Biochemist: The target is the KEOPS complex Pcc1-like subunit from Ignisphaera aggregans: MSYKDYQVEITLCYENEYEKLLLNIIEKSLKAEAINPINSTRAKIELTKIEKCLKIYEEADSLSHIRAITNSYLYLIYTIQKTIDTINNIKQH

The starting nanobody, numbered sequentially, is: QVQLVESGGGLVQVGGSLRLSCVVSGSSFSIYPVGWYRQAPGKRREMVADILSDGPAPYAGSVKGRFTISRDNAKKTSYLQMNNVKPEDTGVYYCRLFSLSSYWGQGTQVTVSS

The two are predicted to dock like this:
């Protein structure tokens, strides 16, 4: 029997040193988000590191809840990449 | 393999319009942000516009009000509608898919002539 009707799994795998560093930043940021109430009985978030991959497993009791969690994570990843863009533009070389 | 293919570039007169397309294959599309970037000769690549799946669509100040970014998730395609083009819009336009890192297309040339 399941109390969670909606599930999403996102898998992010690095292939080089740059992506490895980026994935570590993403993992730390997602762990900070997972302290929020979204880890209640209405939602479950699991982060699993296997080899070169981070698996982000989500389940929730509604479509709107699972969408909110997923969008929050993807927006966080986007903002990290935009921050790195700004740093790279400053360094130029 | 993830591939991004831009099209629609070419010669356009000052004040004219042009529509660029970016078709993405080999990856999920609908959940990832897409962006358009440009590079003029001798200059660094600069952001033109990004579009998130359900969030904001930020624009560079120099194109705001003239360019519109959009996406069609069913076709895995992003569009950049360029209106009232100016000489400074000349450059190679690249689309970008925001995944763990970024995937880039090979670019499409836009040349604005007087």
């Amino acid at each position: 029997m399941s109390y969670k009707d909606y599930q999403v799994e996102i898998t992010l795998c690095y292939e080089n040193e740059y992506e490895k560093l980026l994935l570590n930043i993403i993992e730390k940021s997602l762990k900070a988000e997972a302290i929020n109430p979204i880890n209640s009985t209405r939602a479950k978030i699991e982060l699993t590191k296997i080899e070169k991959c981070l698996k982000i497993y989500e389940e929730a009791d509604s479509l709107s809840h699972i969408r909110a969690i997923t969008n929050s994570y993807l927006y966080l990843i986007y903002t990290i990449q935009k921050t790195i863009d700004t740093i790279n533009n400053i360094k130029q070389h | 393999q993830v591939q991004l293919v831009e099209s629609g570039g070419g010669l356009v007169q000052v004040g004219g319009s042009l529509r660029l397309s970016c078709v993405v294959s080999g990856s999920s599309f609908s959940i990832y942000p897409v962006g358009w970037y440009r590079q003029a000769p001798g200059k660094r690549r600069e952001m033109v516009a990004d579009i998130l799946s359900d969030g904001p669509a930020p624009y560079a100040g120099s194109v705001k009000g003239r360019f519109t970014i959009s996406r069609d998730n069913a076709k895995k395609t992003s569009y950049l509608q360029m209106n009232n083009v100016k000489p400074e819009d000349t450059g190679v336009y690249y689309c970008r898919l925001f995944s763990l890192s970024s995937y880039w297309g090979q670019g499409t040339q836009v040349t604005v002539s007087s």

Structural biologist: All structures and outcomes here come from computation, not measurement.

Biochemist: What do R96L and L100N do in the binder's CDR3?

Structural biologist: They are predicted to destabilize the complex greatly, leaving no reliable pose. Originally, R96 forms a salt bridge with target D85, and L100 nestles against target L12, C13, Y14, L22 and L23. Losing the charge or making that hydrophobic contact polar could each be costly.

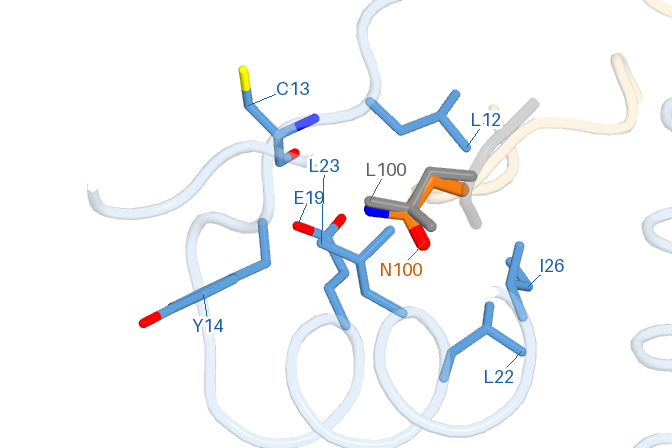
L100N overlaid on the earlier pose near target L12, Y14, L22 and L23, with the old side chain gray, the new orange and target residues blue. Here and below, any dashes link polar atoms that lie close in one sampled model; the text follows the consensus of the predictions, so the two can differ.

Biochemist: What about S28T in CDR1 with S99A in CDR3?

Structural biologist: This variant is predicted to stabilize the complex and becomes the current lead. Position 28 makes no lasting contact either way, and position 99 keeps its backbone hydrogen bond to target Q81. The gains lie elsewhere, perhaps through loop adjustment: binder Y32 reaches target L74, and binder S102 hydrogen-bonds to Q81.

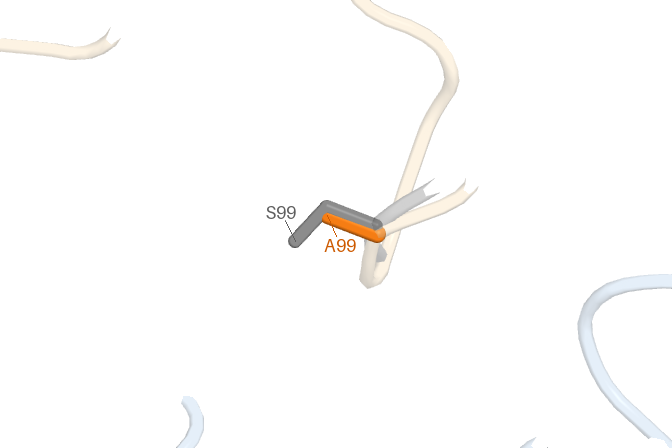
S99A, with no target residue near enough to draw.

Biochemist: And L52F in CDR2 with F98W in CDR3?

Structural biologist: Strong destabilization is predicted. Both keep their target partners, Y75 and Y78 for position 52, and Y78, Q81 and K82 for 98. But binder I31 loses target L74 and S102 loses Q81, suggesting that the extra bulk displaces neighboring contacts.

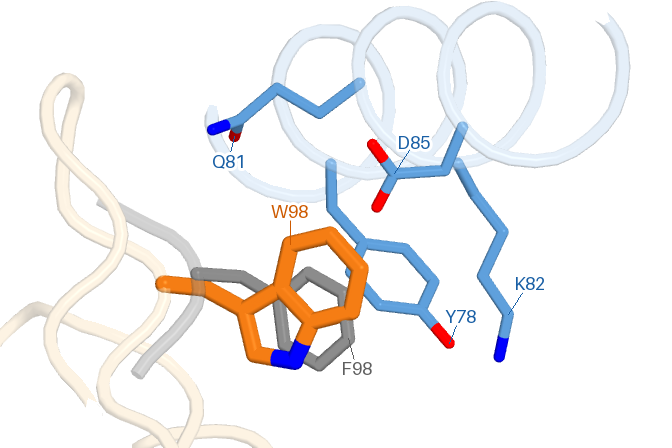
F98W beside target Y78, Q81, K82 and D85.

Biochemist: How does D54N in CDR2 fare with R96M?

Structural biologist: The pair is predicted to destabilize the complex severely, and no dependable pose emerges. In the current lead, D54 only grazes target R67 and N71, so losing R96's salt bridge to D85 seems the likelier cause.

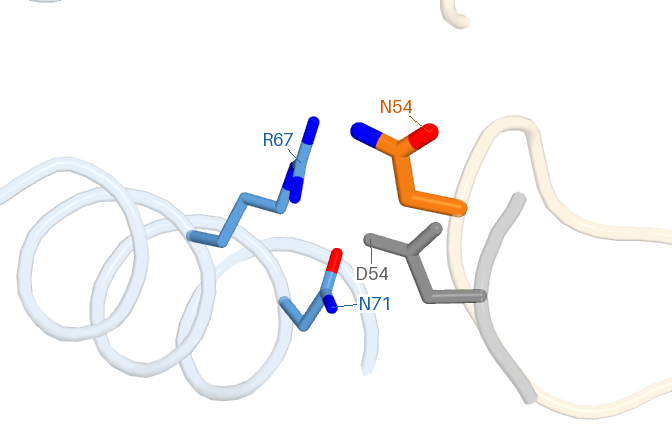
D54N near target R67 and N71.

Biochemist: What happens with R96H and S101N, both in CDR3?

Structural biologist: They are predicted to destabilize the complex greatly, with the pose unresolved. Histidine is shorter than arginine and mostly neutral, a poor partner for target D85. Replacing S101 may also disturb its hydrogen bond to target E19.

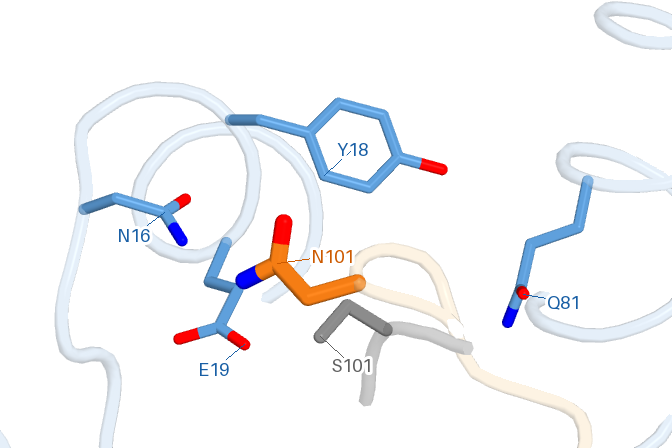
S101N overlaid on the earlier pose near target N16, Y18, E19 and Q81.

Biochemist: And D54W with L100F?

Structural biologist: Predicted stability is essentially unchanged, so the current lead stays. W54 turns a glancing contact into packing against target N71 and Y75. F100 extends beyond target E19 and L23 to L12, Y14, L22 and I26. Binder S101 loses its hydrogen bond to E19, possibly offsetting the added packing.

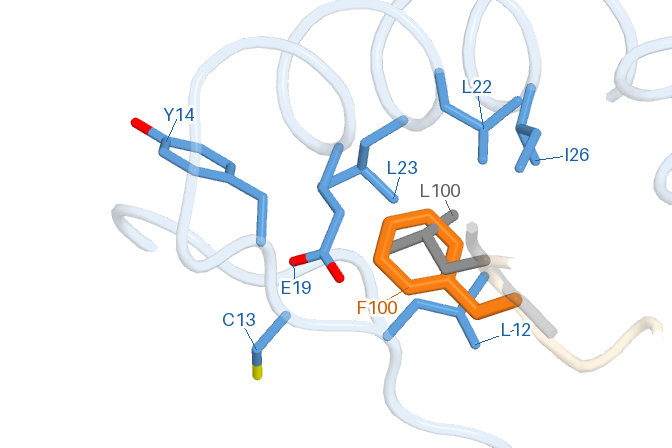
L100F among target L12, Y14, E19, L22, L23 and I26.

Biochemist: What about A99S and S102G in CDR3?

Structural biologist: This variant is predicted to destabilize the complex. Position 99 retains its backbone bond to target Q81, but G102 loses both the backbone and side-chain bonds that serine makes there. Binder Y32 also leaves target L74. Glycine's flexibility may loosen the loop.

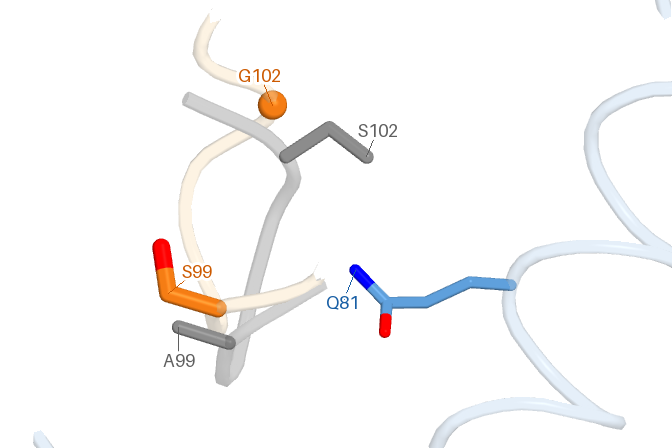
A99S and S102G beside target Q81.

Biochemist: And Y32F in CDR1 with D50L in CDR2?

Structural biologist: They are predicted to destabilize the complex, and the nanobody binds in a different modelled pose. D50 normally hydrogen-bonds to target Y78 and forms a salt bridge with K82. Leucine can do neither and ends up against target I25, while F32 moves from target L74 to A32, E33 and I38. The aspartate probably helps fix the orientation.

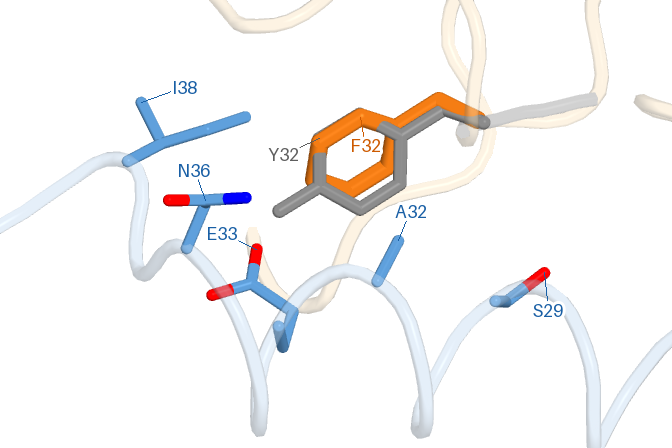
Y32F near target A32, E33 and I38, with the old binder overlaid on the new pose.

Biochemist: What do I31D and P33E do in CDR1?

Structural biologist: The prediction is that they destabilize the complex heavily, with no trustworthy pose. I31 rests on target L74, and P33 on target Y78. Burying carboxylates against these largely nonpolar side chains would probably carry a steep desolvation cost.

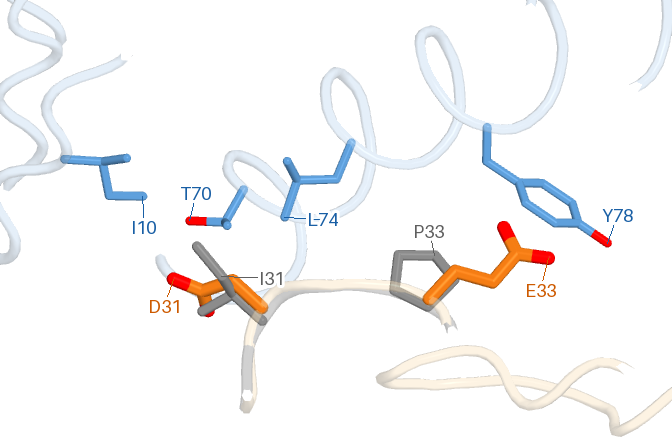
I31D and P33E overlaid on the earlier pose near target I10, T70, L74 and Y78.

Biochemist: And Y32F with P33V?

Structural biologist: Together they are predicted to stabilize the complex, and both enter the current lead. F32 keeps target L74 and adds L12, while V33 preserves the contact with Y78. Binder L100 also gains target I77, and binder Y103 hydrogen-bonds to E19. Nonpolar side chains appear to suit this surface, which points to D50L as the problem in the earlier Y32F variant.

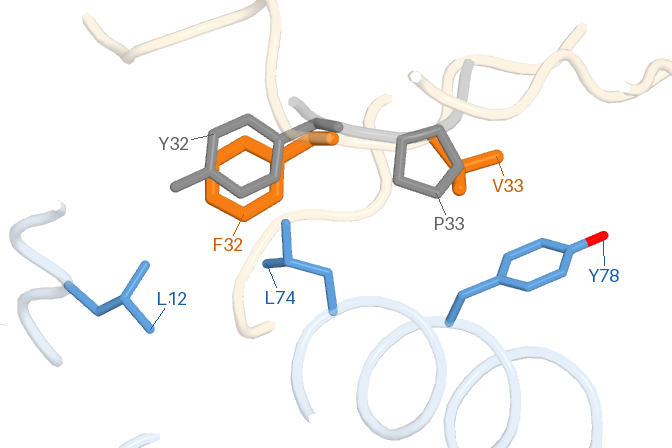
Y32F and P33V beside target L12, L74 and Y78.

Biochemist: How about F29L in CDR1 with P56W in CDR2?

Structural biologist: A large destabilization is predicted. Position 29 stays clear of the target, while tryptophan gives 56 a new contact with target Y75. Meanwhile, binder I31, F32 and L100 lose target L74, L12 and I77, respectively, apparently a poor exchange.

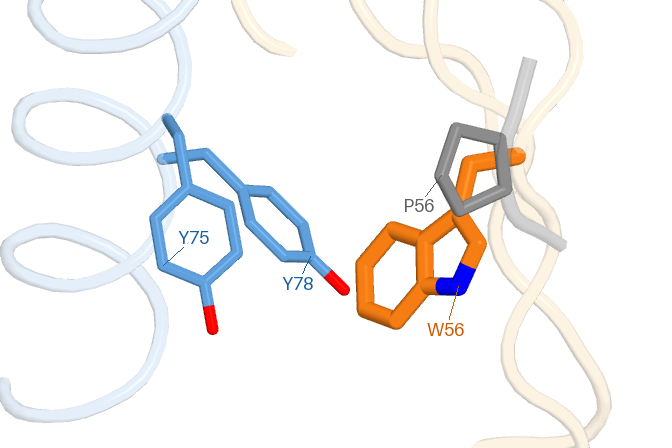
P56W near target Y75 and Y78.

Biochemist: What follows from F32V and S102N?

Structural biologist: They are predicted to destabilize the complex sharply. The smaller V32 loses target L12 and hardly reaches L74. N102 keeps a side-chain hydrogen bond to target Q81 but loses the backbone one, and binder Y103's bond to E19 disappears. Both loops seem less well seated.

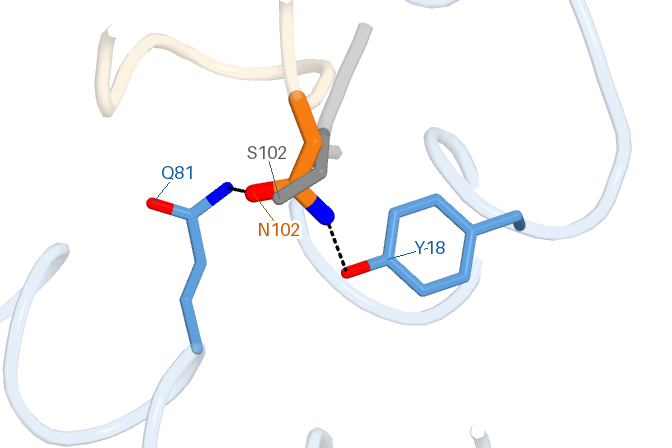
S102N near target Y18 and Q81.

Biochemist: And D54S with P56W?

Structural biologist: This pair is predicted to destabilize the complex greatly. Position 54 still only brushes target N71. W56 gains target Y75 and Y78, but the pose shifts, separating binder I31 from target L74, F98 from Q81 and L100 from I77. With both P56W variants faring similarly, tryptophan may be prying the interface out of alignment.

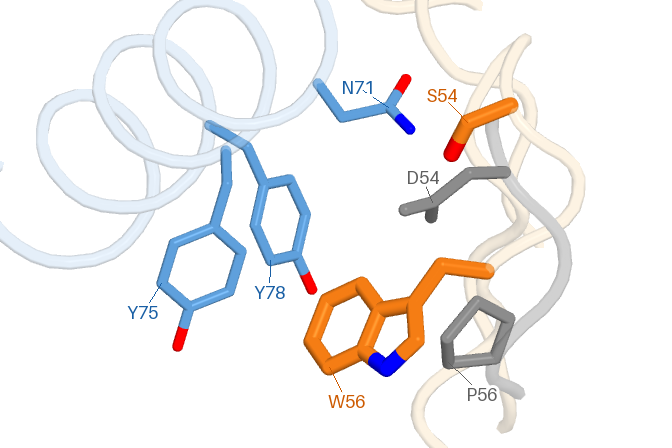
D54S and P56W near target N71, Y75 and Y78.

Biochemist: What about F29L with S30D in CDR1?

Structural biologist: Predicted stability stays about level, and neither is kept. These positions make no persistent target contact before or after, though a few contacts elsewhere lapse, including binder F32 with target L12. F29L seems tolerable, adding to the suspicion about P56W.

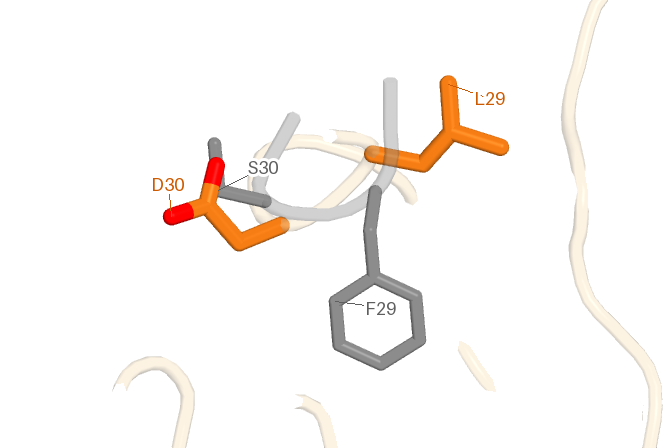
F29L and S30D, with no target residue close enough to show.

Biochemist: And P58S in CDR2 with R96K?

Structural biologist: The variant is predicted to destabilize the complex severely and has no reliable pose. P58 only skims target Y78, whereas R96 pairs with D85. Lysine keeps the charge, so arginine's reach and hydrogen-bonding geometry may matter, although losing proline's rigidity could contribute.

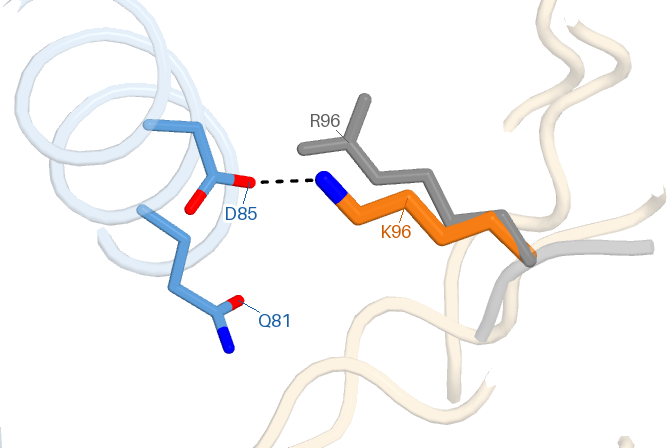
R96K near target Q81 and D85.

Biochemist: What do I31Y and A99M do?

Structural biologist: They are predicted to stabilize the complex, and both join the current lead. Y31 keeps target L74 and reaches I10 on a strand. M99 trades alanine's backbone bond to target Q81 for packing against helical L74 and I77. The pose shifts and binder F32 loses target L12, but the larger side chains plausibly cover this hydrophobic surface better.

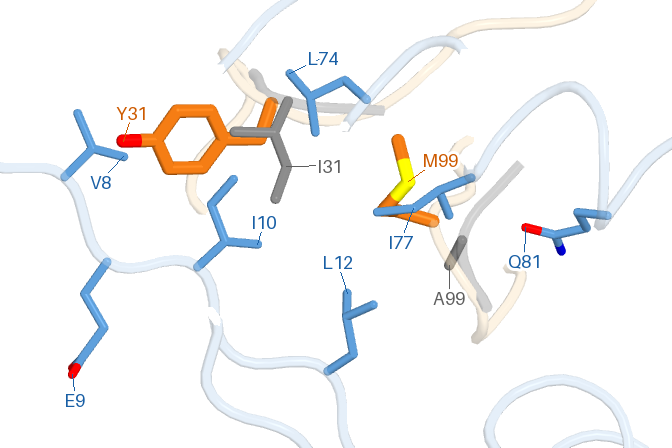
I31Y and A99M near target I10, L12, L74, I77 and Q81.

Biochemist: And L52W with D54H?

Structural biologist: These substitutions are predicted to destabilize the complex. H54 preserves the hydrogen bond that D54 makes to target N71 in the current lead. W52 keeps target Y75 and gains N71 and L74 but gives up Y78, as does binder P58. Reduced packing around Y78 may explain the decline.

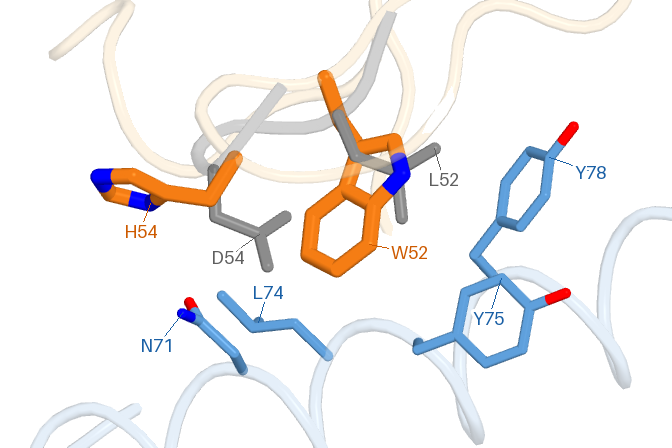
L52W and D54H beside target N71, L74, Y75 and Y78.

Biochemist: Which design comes out best overall?

Structural biologist: The one carrying S28T, I31Y, Y32F, P33V and S99M. It has a confidently modelled interface and is predicted to form a far more stable complex than the starting nanobody: QVQLVESGGGLVQVGGSLRLSCVVSGSTFSYFVVGWYRQAPGKRREMVADILSDGPAPYAGSVKGRFTISRDNAKKTSYLQMNNVKPEDTGVYYCRLFMLSSYWGQGTQVTVSS

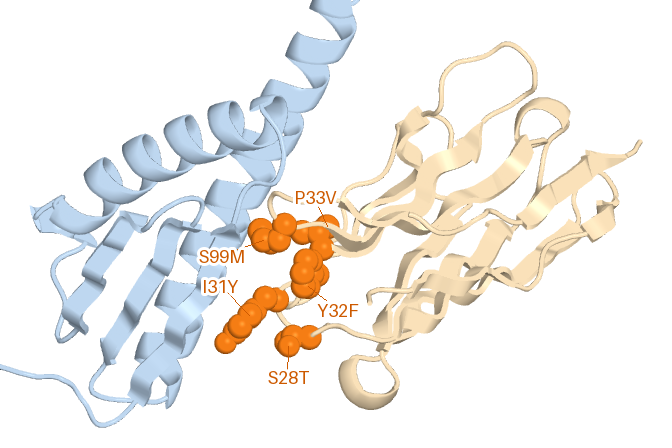
The final complex, target pale blue and binder pale orange, with side chains that differ from the start as orange spheres.

Biochemist: So what does this target want from a binder?

Structural biologist: The predictions favor hydrophobic coverage held in place by polar anchors, though paired substitutions leave individual contributions uncertain. Binder Y31 and M99 cover target I10, L74 and I77, with an aromatic preferred at neighboring position 32. Binder V33, L52 and F98 surround target Y78. Position 100 suits leucine, or perhaps phenylalanine, against target L12, Y14, L22 and L23.

For anchors, the predictions favor binder D50 against target Y78 and K82, arginine at 96 against D85, and serine at 101 near E19 and at 102. Binder Y37 adds a hydrogen bond to target K82, and D54 one to N71, though position 54 appears more tolerant.

They disfavor replacing D50 or R96, placing acids at 31 and 33, shrinking 32 to valine, and introducing bulky aromatics at 52 or tryptophan at 56 or 98. Added bulk appears useful where it reaches uncovered hydrophobic surface while keeping the anchors and the packing around target Y78.